# Substitutions in a minibinder against a Bacillales Hsp90 activator homologue

The target is the Activator of Hsp90 ATPase homologue 1/2-like C-terminal domain-containing protein from Bacillales.

Target sequence: MEVPRQGLLPDIRMMQVVDFPIQKVWEAIATSEGIAAWFMLNDFKPALGHMFFVDASPIGLIPCKVTLIDPPNRLSYEWGKDWLLTFELRDLDGQTELTVVHSGWDVNKVAESGRTHTVAHEKLSLAWTVLINRLVRRAIKK

Starting binder sequence: MSRFFRFENPAFRRRGRELRRRERALRRAGDPEGAADVRFEIYLFGFLFADFPPEYLRELRRLA

All structures and binding outcomes here are computed predictions, with no experiments behind them.

## 1. Phe47 to Val

The Phe47 to Val variant's predicted affinity for the target decreases. In the parent, Phe47 on binder helix 2 lies against target Lys123, Leu126 and Ala127, with a backbone hydrogen bond to Lys123. The variant cannot be placed reliably on the target. Valine is probably too short to cover the same surface, and Phe47 stays.

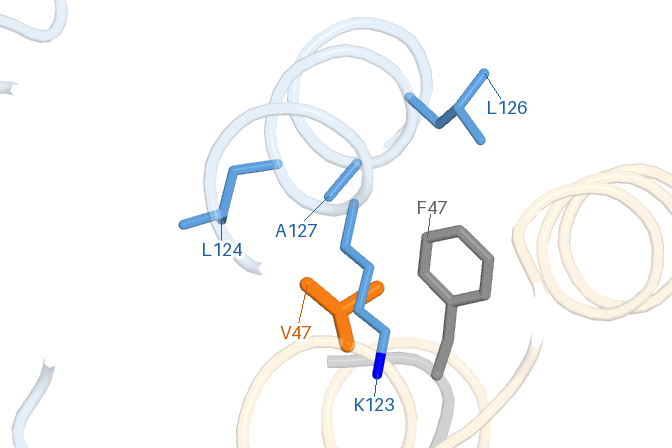
Binder Phe47 to Val, with the old side chain gray, the new one orange, and target Lys123, Leu124, Leu126 and Ala127 blue. Throughout, dashed lines are the polar contacts of just the one model drawn; the text goes by what most predictions agree on, which may be fewer bonds.

## 2. Phe45 to Val

Phe45 to Val is likely a wash for predicted binding. On binder helix 2, the ring touches target Met40, Ala56, Ser57 and Pro58. Valine reaches only Pro58, and binder Phe49 loses its own contact with that proline. The contacts do not explain why these losses cost so little. With no gain, the parent is kept.

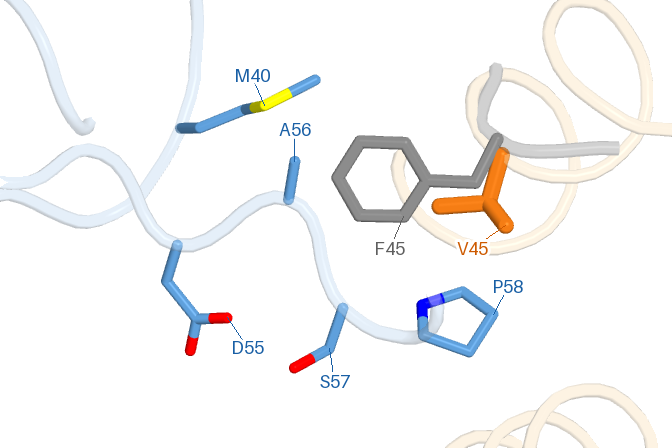
Binder Phe45 to Val beside target Met40, Ala56, Ser57 and Pro58.

## 3. Phe40 to Ile

When you change binder Phe40 to Ile, predicted affinity falls. The parent's ring extends from helix 2 to target Val130 and Arg134, whereas the variant has no dependable bound model. Isoleucine is also hydrophobic, so the ring's reach and flat face may be what suits the valine and the arginine's long stem. Phe40 remains.

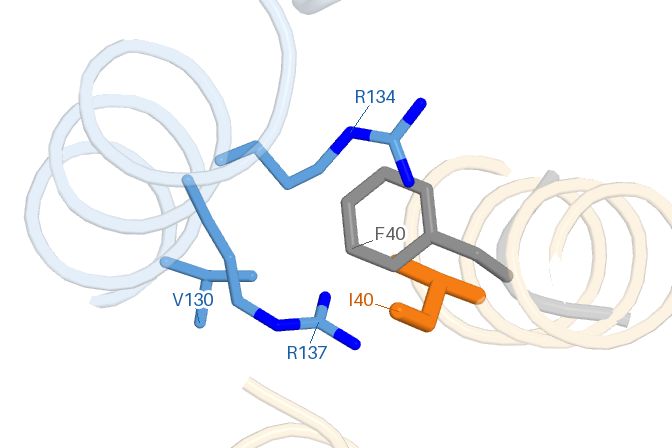
Binder Phe40 to Ile beside target Val130, Arg134 and Arg137.

## 4. Phe52 to Asp

Change Phe52 to Asp and what you get is no real shift in modelled binding. This binder loop residue gives up a backbone hydrogen bond to target Lys123, which aspartate only grazes. The ring has no steady packing against the target, which may explain why a small, charged replacement is tolerated. The parent is unchanged.

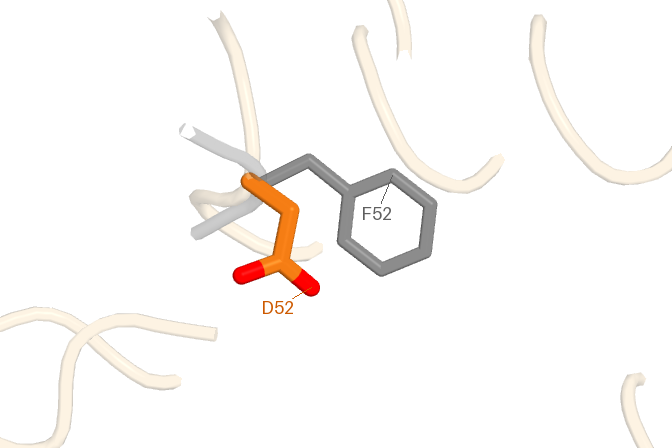
Binder Phe52 to Asp, with no target residue near enough to draw.

## 5. Ala50 to Val

The Ala50 to Val variant's computed affinity is maintained. In this binder loop, alanine and valine both merely brush target Arg115 and Lys123. The extra methyl groups apparently find nothing useful to bury against, and the substitution is not carried forward.

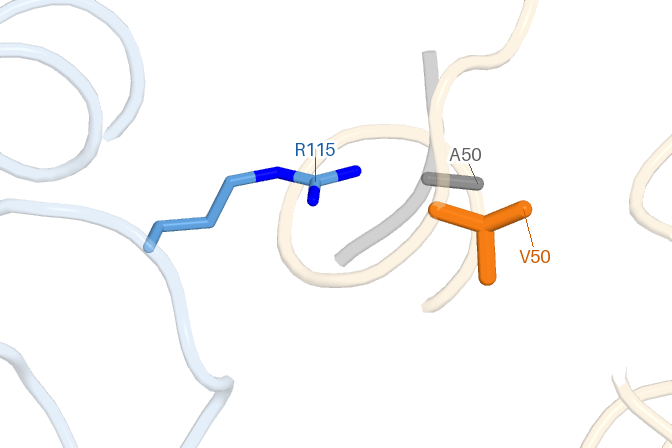
Binder Ala50 to Val beside target Arg115.

## 6. Leu44 to Gly

Leu44 to Gly is predicted to be a large setback. Leu44, on binder helix 2, rests against target Leu131, and without it no convincing complex emerges. Glycine both removes the hydrophobic side chain and tends to loosen helices, so either effect could contribute. The parent keeps leucine.

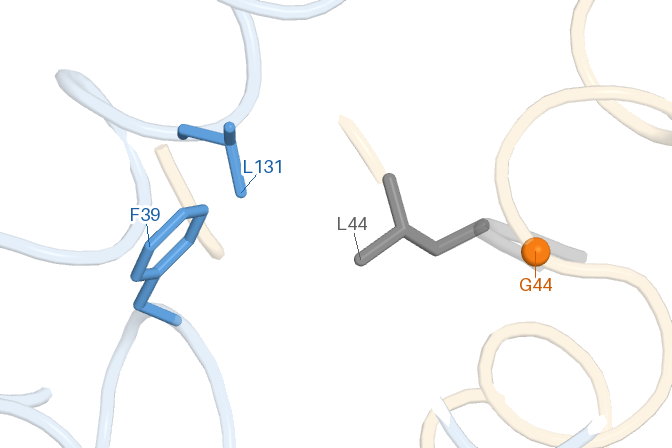
Binder Leu44 to Gly, laid onto the parent's pose, beside target Phe39 and Leu131.

## 7. Leu44 to His

When you change binder Leu44 to His, expected affinity falls sharply. Again the binder's placement is too uncertain to read contacts from. Histidine has bulk, but its polar ring is probably a poor partner for target Leu131, since burying nitrogen atoms without hydrogen bonds is costly. Leu44 stays.

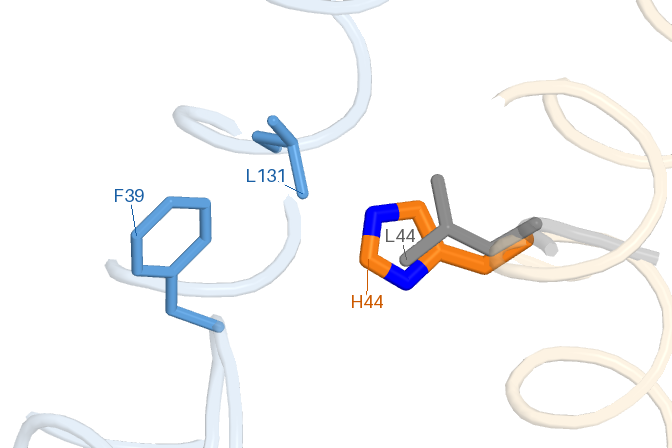
Binder Leu44 to His beside target Phe39 and Leu131.

## 8. Leu44 to Phe

Change Leu44 to Phe and you get essentially no shift in predicted binding. Phenylalanine preserves the contact with target Leu131 and also reaches target Met40. Taken with glycine and histidine, this suggests that the position needs a sizeable nonpolar side chain, with some freedom of shape. The parent is retained.

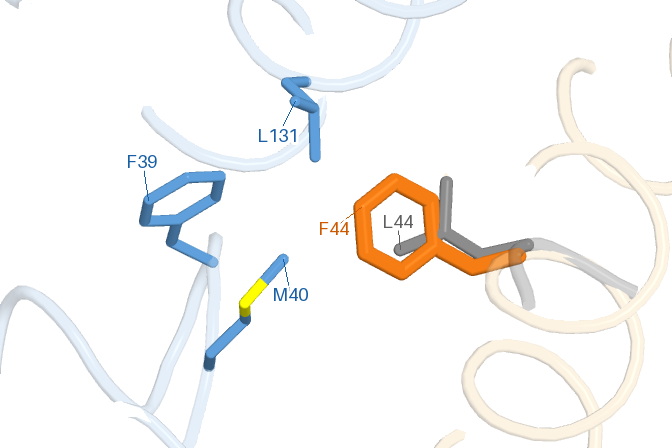
Binder Leu44 to Phe beside target Phe39, Met40 and Leu131.

## 9. Glu41 to Trp

The Glu41 to Trp variant's predicted affinity increases greatly. Glutamate on binder helix 2 hydrogen-bonds to target Ser57. Tryptophan instead bonds to the backbone of target Phe39 and leans on target Leu41. Elsewhere, binder Phe7 gains contact with target Pro58, while binder Leu57 leaves target Leu126.

The indole ring offers a broad nonpolar face together with a hydrogen-bond donor, plausibly a better match here than a charge that is costly to take out of water. This variant becomes the parent.

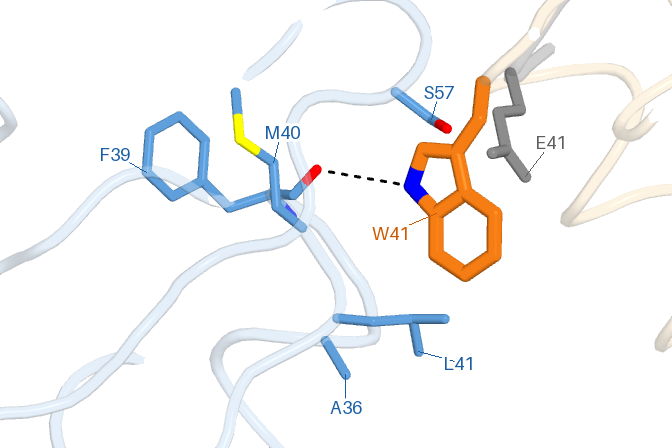
Binder Glu41 to Trp beside target Phe39, Met40, Leu41 and Ser57.

## 10. Arg15 to Tyr

Arg15 to Tyr is likely a setback for modelled binding. Arginine on binder helix 1 touches target Pro58; tyrosine adds target Ser57, and binder Leu57 regains target Leu126. However, binder Phe7 and Phe12 lose target Pro58 and Ile59, respectively, and binder Ala50 loses a backbone hydrogen bond to target Arg115. Accommodating the rigid ring may unsettle more than it adds. Arg15 stays.

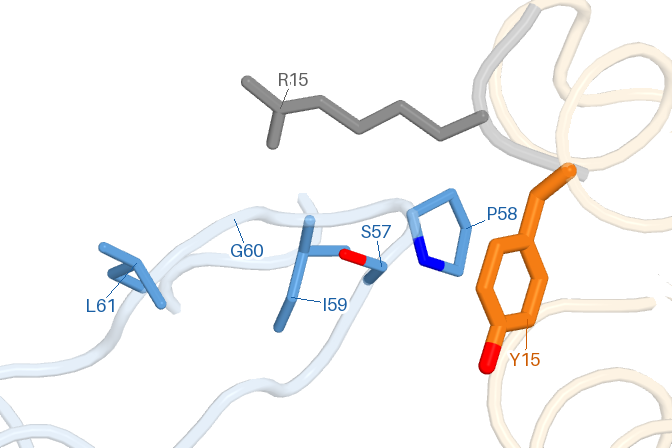
Binder Arg15 to Tyr beside target Ser57, Pro58, Ile59 and Gly60.

## 11. Leu48 to Tyr

When you change binder Leu48 to Tyr, computed affinity falls steeply. Leucine on helix 2 sits against target Lys123 and Leu124. Tyrosine keeps these partners and adds target Ser113, Arg115 and Ala120, with a hydrogen bond to Ser113 and a backbone one to Arg115.

Binder Phe40 and Trp41 also gain packing, but Trp41 loses its hydrogen bond to target Phe39, binder Leu44 leaves target Leu131, and binder Phe7 leaves target Pro58. The larger ring may push the helix out of its preferred seat. The parent stands.

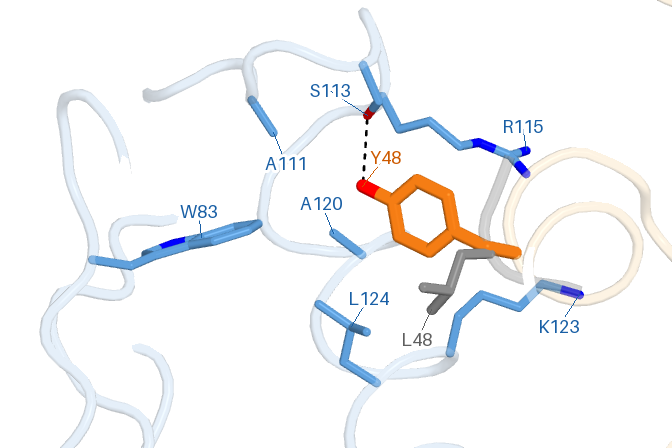
Binder Leu48 to Tyr beside target Ser113, Arg115, Ala120, Lys123 and Leu124.

## 12. Arg20 to Leu

Change Arg20 to Leu and what you get is an improvement in predicted binding. Neither residue, on binder helix 1, makes lasting contact with the target. The gains appear elsewhere: binder Phe5, Arg15 and Phe40 now meet target Pro58, Gly60 and Leu131, respectively. The effect is presumably indirect, perhaps through how the binder's helices settle together. Leu20 joins Trp41 in the new parent.

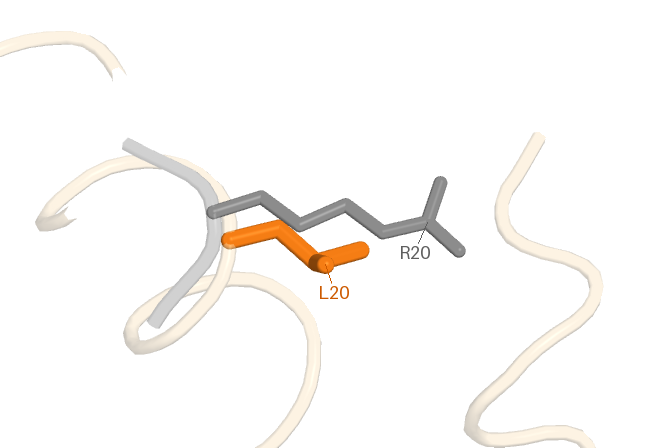
Binder Arg20 to Leu, with no target residue near enough to draw.

## 13. Leu60 to Arg

The Leu60 to Arg variant's expected affinity decreases greatly. Leucine on binder helix 3 covers target Val130, while arginine finds no stable target partner. Binder Leu57 takes up contact with Val130, but binder Phe40 loses target Leu131, binder Trp41 loses its hydrogen bond, and binder Phe49 trades target Ala56 for Pro58. A charged group seems ill suited to this nonpolar patch, and Leu60 remains.

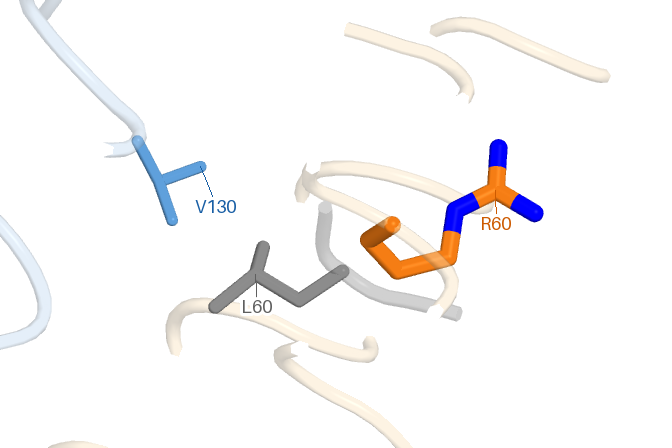
Binder Leu60 to Arg beside target Val130.

## 14. Ala36 to Arg

Ala36 to Arg is predicted to be a wash. Alanine on binder helix 2 has no persistent target contact, and arginine brings a positive charge near target Arg138. Like charges repel, but these flexible side chains may be screened by water. The substitution is not kept.

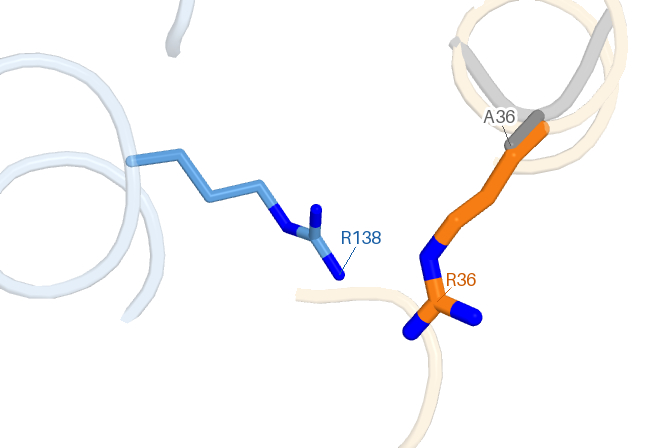
Binder Ala36 to Arg beside target Arg138.

## 15. Leu48 to Tyr

When you change Leu48 to Tyr in the parent carrying Leu20, predicted affinity again falls sharply. Tyrosine makes the same added contacts around target Ser113 and Arg115. Despite some new packing elsewhere, binder Leu44 loses target Leu131, and binder Trp41 loses both its hydrogen bond and its contact with target Leu41. The repetition suggests that local gains cannot repay disruption along helix 2. Leu48 stays.

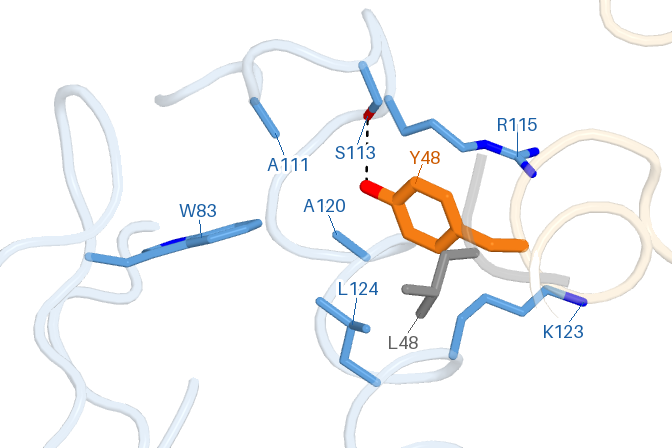
Binder Leu48 to Tyr beside target Ser113, Arg115, Ala120, Lys123 and Leu124.

## 16. Leu60 to Ala

Change Leu60 to Ala and you get a decline in computed binding. Alanine scarcely reaches target Val130, and binder Phe40 loses target Leu131. Binder Trp41 trades its hydrogen bond and target Leu41 for packing against target Trp38, Phe39 and Arg134. The penalty is milder than with arginine, suggesting that lost nonpolar bulk hurts and added charge hurts further. The parent is kept.

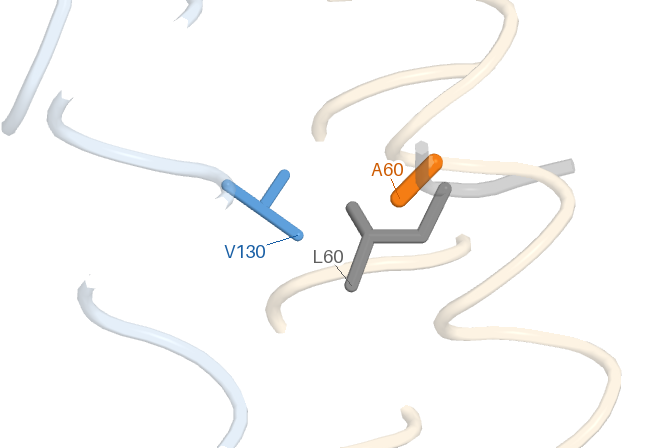
Binder Leu60 to Ala beside target Val130.

## 17. Leu48 to Gln

The Leu48 to Gln variant's modelled affinity decreases greatly. Glutamine still touches target Lys123 and Leu124. Binder Trp41 and Phe49 gain some packing, while binder Phe5, Phe12 and Arg15 lose target Pro58, Ser113 and Gly60, respectively. Glutamine is near leucine in size, so bulk alone cannot explain this position. Like tyrosine, it brings a polar group to a site that appears to prefer hydrocarbon. Leu48 is retained.

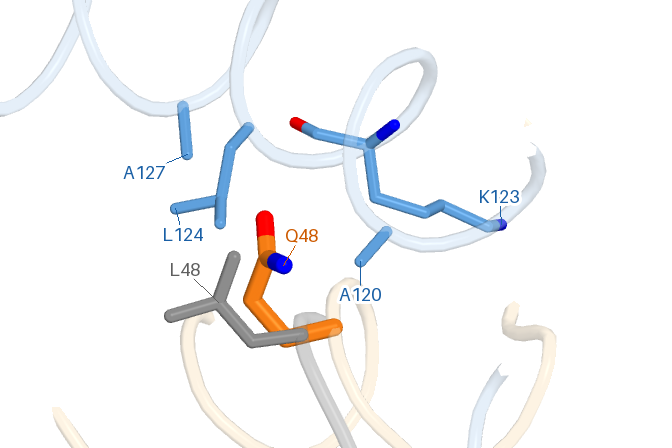
Binder Leu48 to Gln beside target Ala120, Lys123, Leu124 and Ala127.

## The resulting design and what the target wants

The best design carries Glu41 to Trp and Arg20 to Leu, and is predicted to bind far better than the start, with a confidently modelled interface.

Final binder sequence: MSRFFRFENPAFRRRGRELLRRERALRRAGDPEGAADVRFWIYLFGFLFADFPPEYLRELRRLA

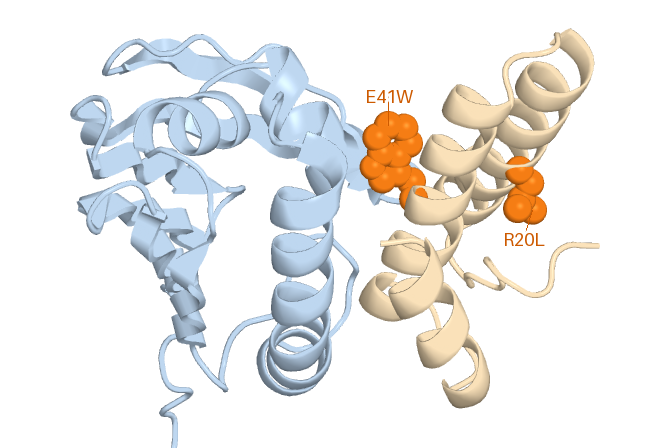
The whole final complex, with the target pale blue, the binder pale orange, and binder Leu20 and Trp41 as orange spheres.

The predictions favor a largely hydrophobic face on binder helix 2. Toward the target helix spanning Lys123 to Arg134, they prefer phenylalanine at binder positions 40 and 47, leucine or phenylalanine at 44, and leucine at 48, supported by Leu60 from helix 3. At binder position 41 they favor tryptophan, which combines packing with a hydrogen bond to the target backbone. On helix 1, they prefer arginine to tyrosine at 15, and leucine to arginine at 20, outside the direct interface.

Binder positions 36, 45, 50 and 52 tolerate the substitutions tried, without predicted gain. The predictions argue against smaller side chains at 40, 44, 47 and 60, against polar or charged groups at 44, 48 and 60, and against new contacts that come at the expense of those made by binder Trp41 and Leu44.